# Replacing residues in a nanobody against a Microscilla STAS/SEC14 protein

A phenylalanine on a helix of the target, a STAS/SEC14 domain-containing protein from Microscilla, met all three binding loops of the starting design, a 116-residue nanobody. Every structure and outcome described here was computed, and none was confirmed by experiment.

Target sequence: MAKITLSNNQYFESSFDQELKLYELIWHKASEAIEDDEYKALMNADRDKVLQECDKLNYIVINIKERMDTMSPELQEWSTAAISSQIFSKYNVLKIAVIASKDFYTQVSVEQAIEEDNINEGVVRYFEDEQQATEWILGL

Starting nanobody: EVQLVESGGGLVQAGGSLRLSCAASGSIGSVFMMGWYRQAPGKQRVVVASINIGGDATYSNSVKGRFTISRDNAKNTVYLQMNSLKPEDTAVYYCWLLDSRFRDYWGQGTQVTVSS

Computed backbone of the complex, before any changes:
Amino acid sequence: MAKITLSNNQYFESSFDQELKLYELIWHKASEAIEDDEYKALMNADRDKVLQECDKLNYIVINIKERMDTMSPELQEWSTAAISSQIFSKYNVLKIAVIASKDFYTQVSVEQAIEEDNINEGVVRYFEDEQQATEWILGL
Amino acid sequence: EVQLVESGGGLVQAGGSLRLSCAASGSIGSVFMMGWYRQAPGKQRVVVASINIGGDATYSNSVKGRFTISRDNAKNTVYLQMNSLKPEDTAVYYCWLLDSRFRDYWGQGTQVTVSS
């Protein structure tokens, strides 16, 4: 089986597709109530599984369509240092797709930037639709 | 404001070499990835090479063995050593980076022209 599960809990699930070298993280609505300490514990565990199980990481898909809240600046700083920096120290990622609701984009005022980035063929792209993200990732 | 400034482009005969450099200036966080893209006339912009924060590089098949990417993390600078240049390498070369807030930035481009 090409796809393996890395995390599966009430707040998020993550998987790695071994053929595509694609990591997918899907946040569930329940994650809006997650406490910082539990968030850190679960993300540390997920990071460790990625580092152990993923020989190469070409694509990242982050699905926050069901999640409306934003992290505090302190938690985001922690996540950058503890999670993201370690991933980007090991892997050479080619495309990153973020999937969020229209309401989320309006709340964070990124709608205009999303259209400009897509036109400019950026490495990070934002979508409202999982199929459009998959088509971009796979070059379809 | 973050600015990427490319240098090192120009005209060179086939078989020659060029070294591109690109320095990031301004207030940026950690730089997760840096790279070079190129766009030939009438073509889409495509990746040439990328390098992560740990120094691991990936190359397009068309440049493997001829081009070498490197980075100086202290200076937020990326380099592309281009050897054994061919006319098909003629393009505008763009510097690119991805920062820790997942924002990507592009340089304005530098022309590389390889004459036969």

That phenylalanine was target F88. The site also included a loop carrying Y91, N92 and V93, and strand residues such as I96 and V124. Each round made one replacement in the best design so far.

## Round 1: N52S

Binder N52, in CDR2, packed against target Y91 and hydrogen-bonded to its backbone. If the binder took on N52S, its engagement with the target was predicted to be greatly impaired. No reliable pose emerged, and N52 stayed. Serine may have been too short to reach the same backbone.

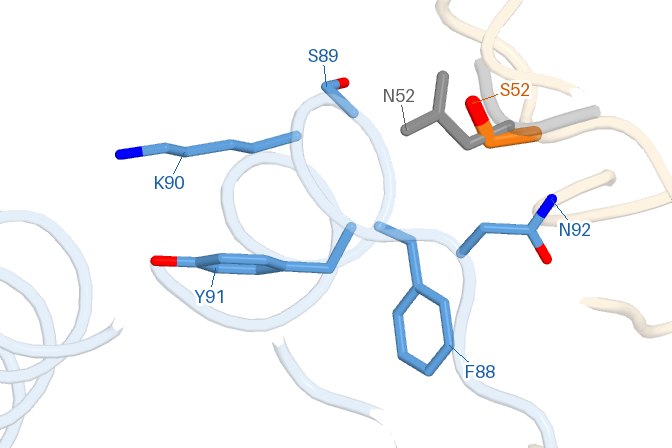
N52S is shown beside target F88 through N92, with the old side chain gray, the new one orange and target residues blue. These views use one predicted model apiece and draw its polar contacts as dashes; the text goes by what most predictions agree on, which may be fewer bonds.

## Round 2: G54E

Binder G54, in CDR2, only grazed target F88 and S89. The short version for G54E: much worse predicted binding. The variant could not be placed with confidence, so glycine remained. The loop may have needed glycine's backbone freedom, or lacked room for a charged side chain.

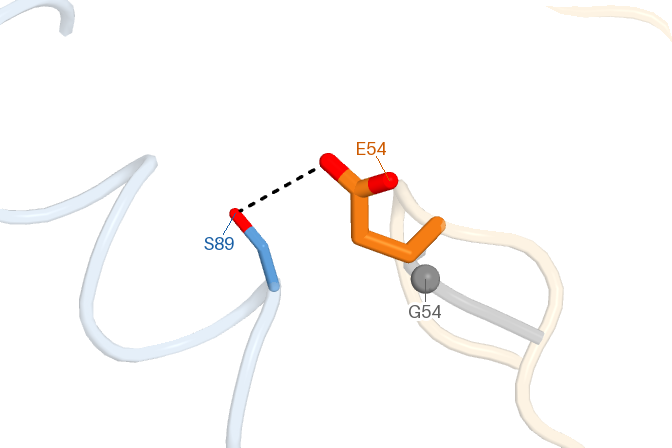
G54E is shown beside target S89.

## Round 3: N52V

N52V put a branched hydrocarbon in place of the amide that bonded to the backbone of target Y91. On evaluation, this binder was predicted to bind far more weakly than the best design so far. Its pose was uncertain. Valine's side chain cannot form hydrogen bonds, a plausible reason for the loss.

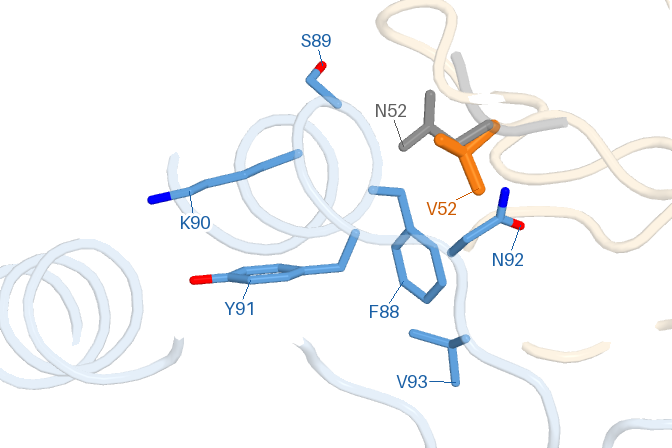
N52V is laid onto the earlier design's pose, near target F88 through V93.

## Round 4: F32Q

Binder F32, in CDR1, lay against target S84, S85 and F88. With F32Q, engagement was expected to be severely impaired, and no dependable complex was obtained. A flexible, polar glutamine was probably a poor substitute for a flat ring covering this helix.

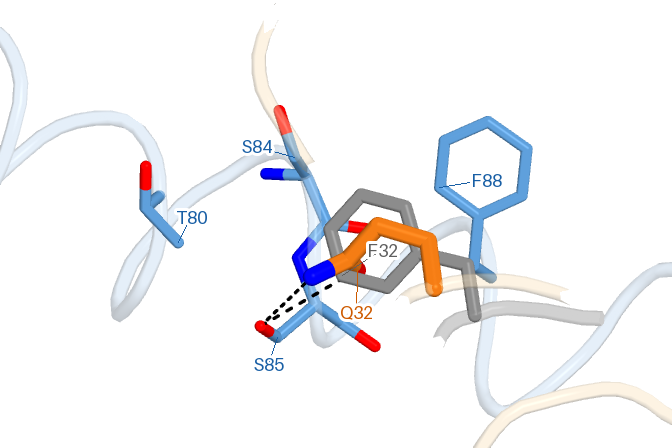
F32Q is shown with target T80, S84, S85 and F88.

## Round 5: N52E

N52E lengthened the binder side chain that met target Y91 and gave it a negative charge. In short, predicted binding was far worse. There was no trustworthy pose to inspect, but a charged glutamate cannot donate a hydrogen bond as asparagine does, which may have mattered.

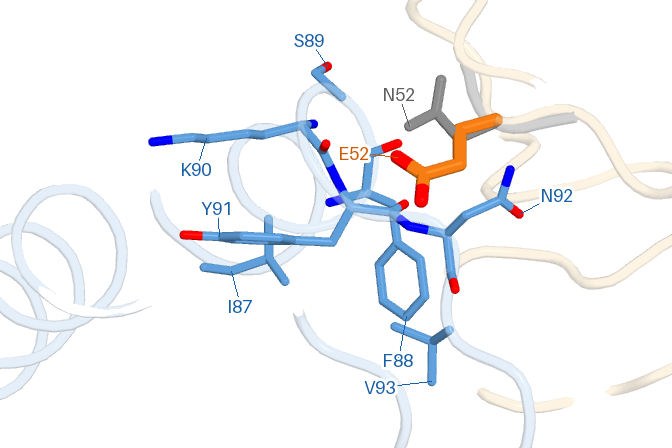
N52E is laid onto the earlier design's pose, near target I87 through V93.

## Round 6: F102W

F102W enlarged a CDR3 ring that rested on target F88 and I96. This binder was predicted to bind about as strongly as the best design so far. Tryptophan kept those contacts, and its backbone hydrogen-bonded to target Y126. The patch seemed to accept either ring, and the starting design remained in place.

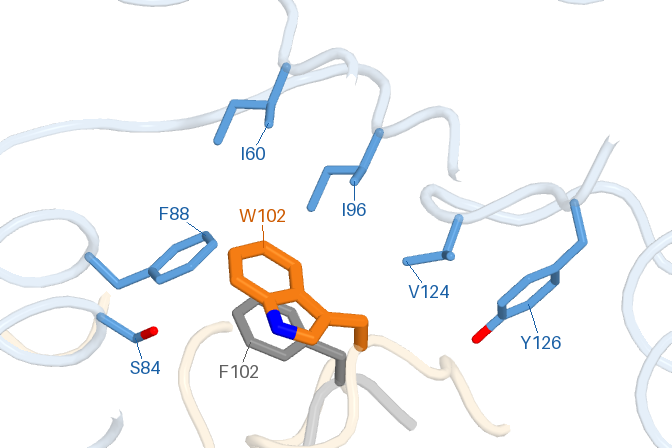
F102W is shown with target F88, I96, V124 and Y126.

## Round 7: A57P

Binder A57, in CDR2, made only glancing contact with target N92. Once the binder took on A57P, its modelled engagement was enhanced, and the replacement was carried forward.

Proline also just brushed N92, but contacts shifted elsewhere. Binder N52 now packed against target N92, while binder S50 lost its hydrogen bonds to that residue. In CDR3, R103 gained packing against target A113 and a salt bridge with target D117. Proline restricts the backbone, so it may have helped indirectly by changing how the nanobody sat.

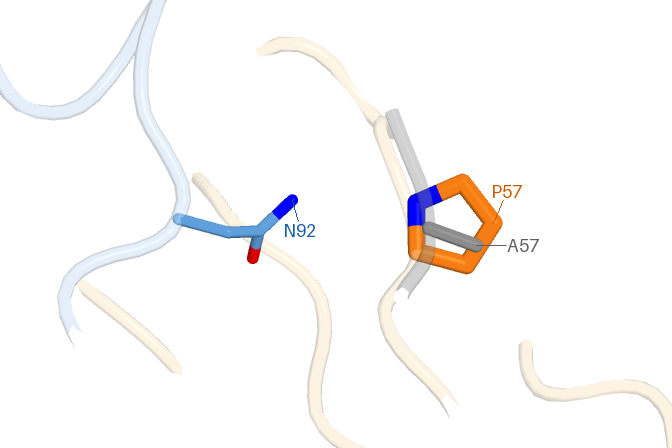
A57P is shown beside target N92.

## Round 8: F102A

Binder F102 now packed against target F88, I96 and V124, with a hydrogen bond from its backbone to target Y126. The short version for F102A: much weaker predicted binding. Alanine scarcely reached V124 and Y126, and binder D104 lost its bond to the V124 backbone. Since tryptophan had been tolerated, this hydrophobic patch appeared to need a large side chain.

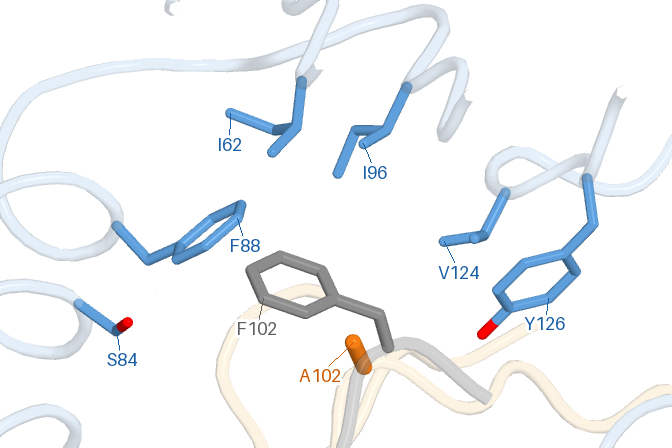
F102A is shown with target I62, F88, I96, V124 and Y126.

## Round 9: D56N

D56N removed the charge from a CDR2 residue whose backbone hydrogen-bonded to target N92. When evaluated, this binder was predicted to bind more strongly than the best design so far, and D56N joined A57P.

N56 bonded instead to the backbone of target S89, perhaps because an amide can donate a hydrogen to a carbonyl oxygen. Binder N52 gained packing against S89 and traded its packing against N92 for a hydrogen bond, while binder F102 reached target I62. In exchange, binder M33 left target V93, and binder I53 lost its backbone bond with target F88.

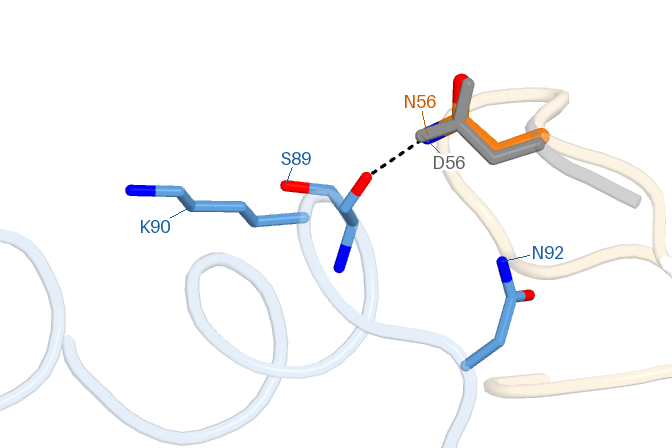
D56N is shown with target S89, K90 and N92.

## Round 10: N52S

N52S was tried again, this time in the A57P/D56N design. Here binder N52 hydrogen-bonded to target N92 and the backbones of F88 and Y91, and packed against F88 and S89. With serine, engagement was predicted to be greatly impaired.

S52 only skimmed those residues. Binder N56 and T58 picked up hydrogen bonds to target N92, while binder F102 lost target I62. The new bonds apparently could not make up for the missing amide.

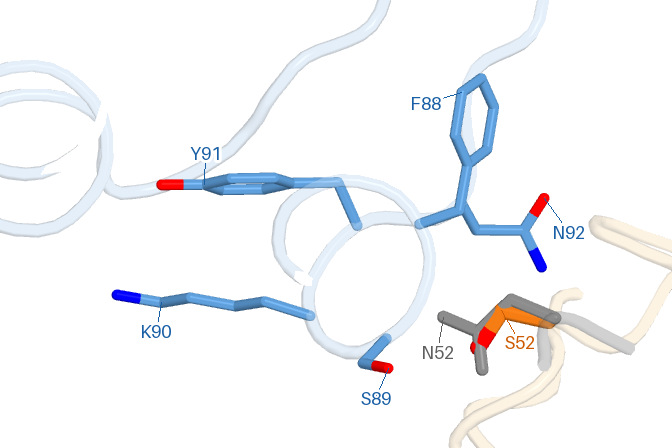
N52S is shown with target F88, S89, K90, Y91 and N92.

## Round 11: S30T

Binder S30, in CDR1, lay just within reach of target T80. In brief, S30T gave better predicted binding, and A57P/D56N/S30T became the best design so far. T30 packed against T80, as did binder S100 in CDR3. Threonine keeps serine's hydroxyl and adds a methyl group, which probably filled a small gap beside the helix.

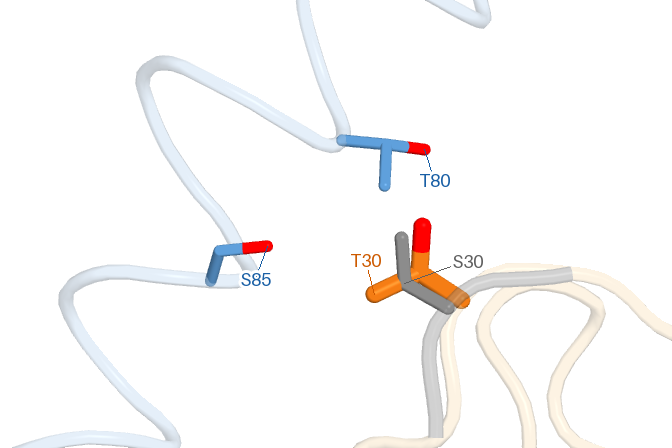
S30T is shown with target T80 and S85.

## Round 12: N52Y

N52Y placed a large ring where the binder's amide bonded to target F88, Y91 and N92. This binder was computed to bind far more weakly than the best design so far, and it had no credible pose. Tyrosine was probably too bulky. Smaller, nonpolar and acidic replacements had also fared badly, suggesting that both the size and the bonding pattern of asparagine counted.

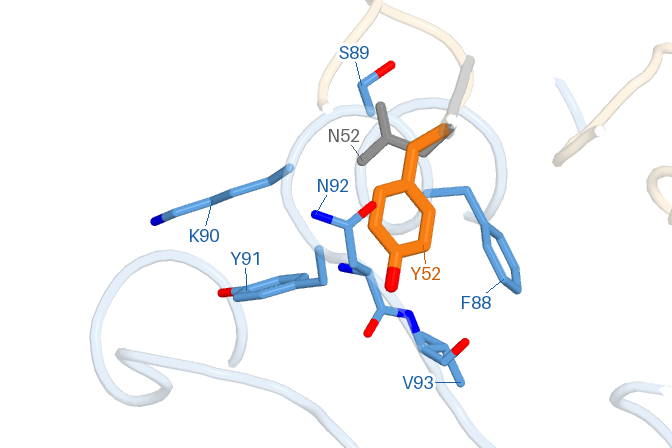
N52Y is laid onto the earlier design's pose, near target F88 through V93.

## Round 13: L98H

Binder L98, in CDR3, sat against target F88 and V124. If the binder took on L98H, its engagement was expected to be roughly preserved, so leucine stayed.

Histidine packed against target I96, V123 and V124. Binder R103 added packing against target A113 and D117 and a salt bridge with target E116. These gains may only have offset the lost contact with F88.

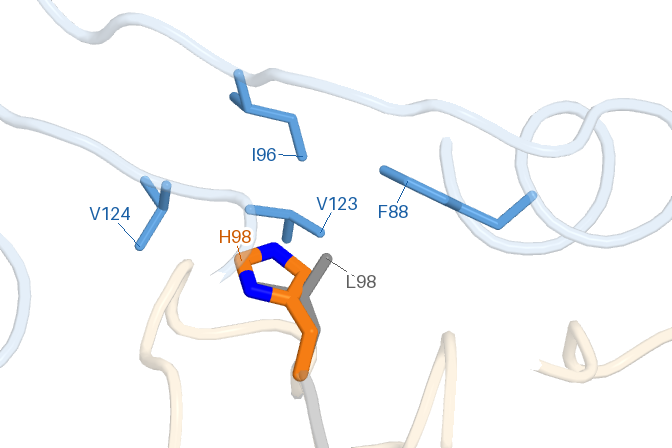
L98H is shown with target F88, I96, V123 and V124.

## Round 14: T58N

Binder T58, in CDR2, leaned on target N92. The short version for T58N: little change in predicted binding. Asparagine kept that contact, and the backbone of binder P57 gained a hydrogen bond to N92. Either small polar residue seemed adequate, and T58 was retained.

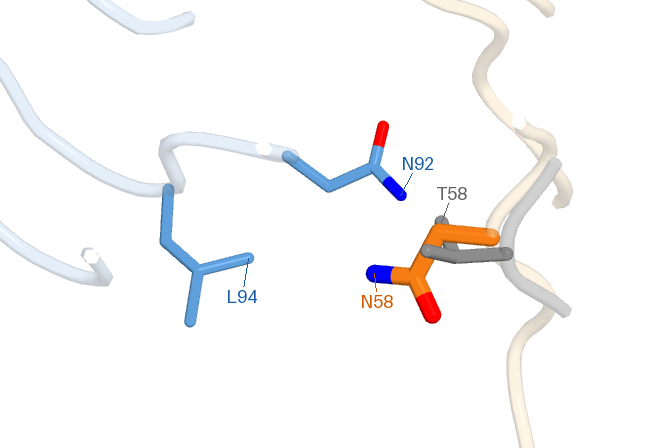
T58N is shown with target N92 and L94.

## Round 15: D104N

D104N neutralized a CDR3 residue that packed against target G122 and hydrogen-bonded to the backbones of V123 and V124. On evaluation, predicted binding was about as strong as in the best design so far, and the replacement was not kept.

N104 preserved those contacts, packed against target D117 and bonded to it through its own backbone, while binder F102 lost target I62. The hydrogen bonds to the target backbone apparently did not require a negative charge.

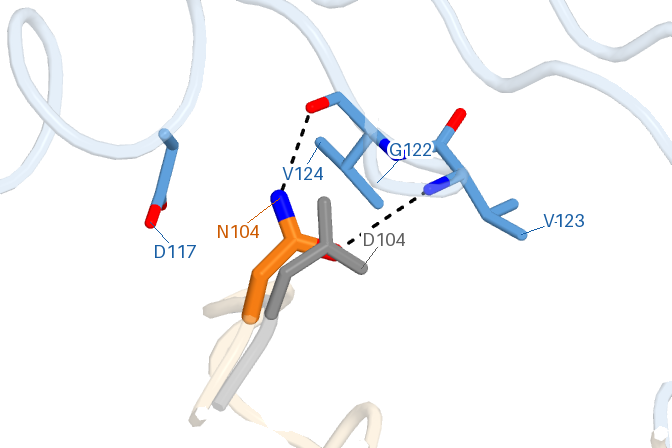
D104N is shown with target D117, G122, V123 and V124.

## Round 16: M33E

Binder M33, in CDR1, rested against target F88. With M33E, modelled engagement was severely impaired.

Glutamate left F88, packing against target N92 and bonding to the backbone of V93. Binder N56 and T58 gained hydrogen bonds to N92, but binder N52 traded its own for packing. Binder S100 lost target T80, and binder R103 lost its salt bridge with target D117. Putting a charge in place of nonpolar cover for F88 probably cost more than the new bonds returned.

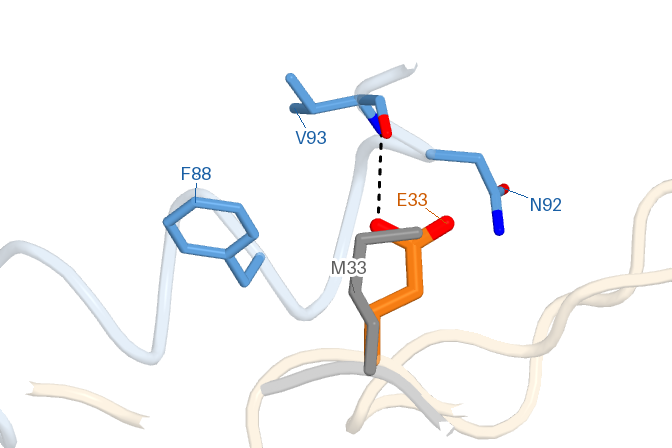
M33E is shown with target F88, N92 and V93.

## Round 17: M33Q

M33Q exchanged the same methionine on target F88 for a neutral amide. In short, predicted binding was worse, and M33 stayed.

Glutamine kept F88, packed against target N92 and bonded to the backbone of V93. Binder S50 gained a bond to N92, while binder N52 packed against target Y91 and now bonded to N92 through its backbone. Binder L98 lost target V124, and the R103 salt bridge broke. The milder loss than with glutamate suggested that polarity was unfavorable here and negative charge more so.

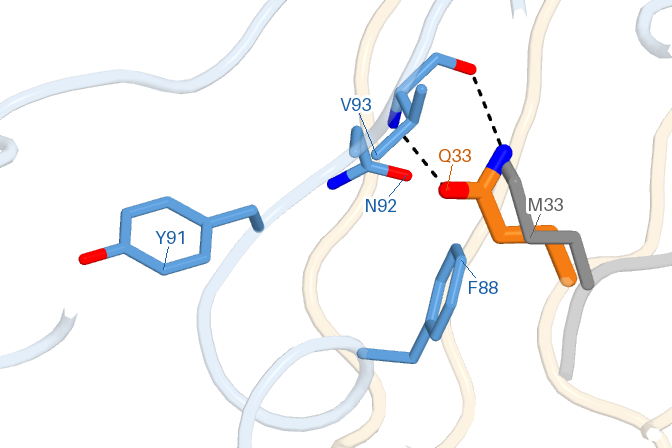
M33Q is shown with target F88, Y91, N92 and V93.

## Round 18: D104E

D104E lengthened the binder's acidic side chain that met target G122 and the backbones of V123 and V124. This binder was predicted to bind about as strongly as the best design so far, so D104 remained.

Glutamate kept those contacts and added packing against V124, but lay near the like charge of target D117. Binder R103 lost its salt bridge with D117, and binder L98 lost target F88. The surviving backbone bonds may explain why the outcome changed so little.

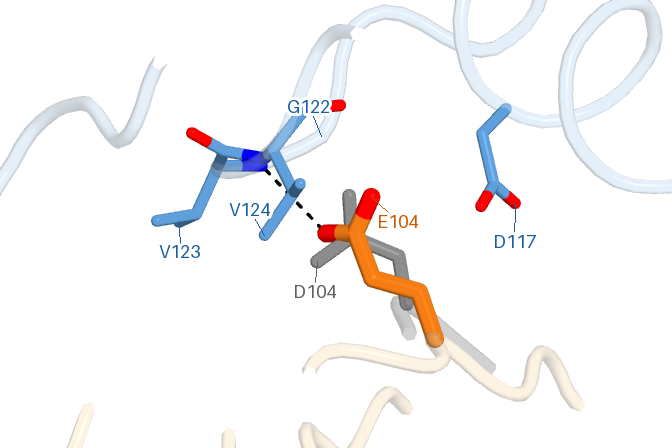
D104E is shown with target D117, G122, V123 and V124.

## The final design: S30T/D56N/A57P

The best design overall carried S30T/D56N/A57P. It was predicted to bind far better than the starting nanobody, and its interface was modelled with confidence.

Final nanobody: EVQLVESGGGLVQAGGSLRLSCAASGSIGTVFMMGWYRQAPGKQRVVVASINIGGNPTYSNSVKGRFTISRDNAKNTVYLQMNSLKPEDTAVYYCWLLDSRFRDYWGQGTQVTVSS

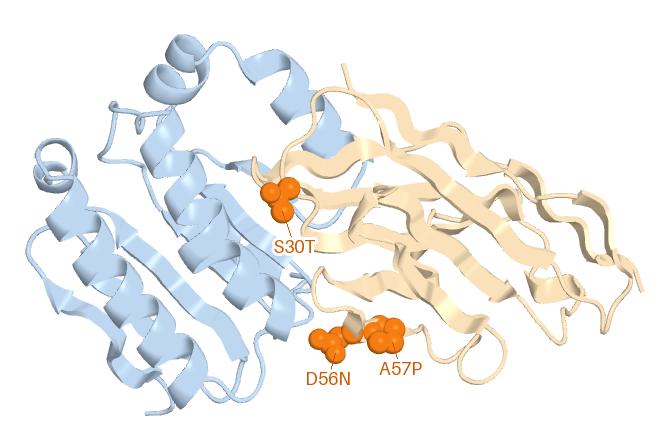
The final complex is shown with the target pale blue, the binder pale orange and the S30T/D56N/A57P side chains as orange spheres.

## What this target wants from a binder

The predictions favored nonpolar cover around target F88: an aromatic ring at binder position 32, methionine at 33, and a large ring at 102 that also reached target I96. Polar replacements at 32 or 33 and alanine at 102 were costly, even when new hydrogen bonds appeared.

Along target F88 to N92, they favored neutral amides able to bond to the backbone, with asparagine at binder positions 52 and 56. Every replacement tried at 52 sharply weakened predicted binding, as did glutamate in place of G54. Proline was preferred at 57, probably for its effect on loop shape, and threonine at 30, against target T80.

Binder positions 58, 98 and 104 were more forgiving. At 104, aspartate, asparagine and glutamate all bonded to the backbones of target V123 and V124 and fared alike. Added contacts alone did not ensure better predicted binding, and the gains came from modest replacements that left binder N52 and the nonpolar side chains around target F88 in place.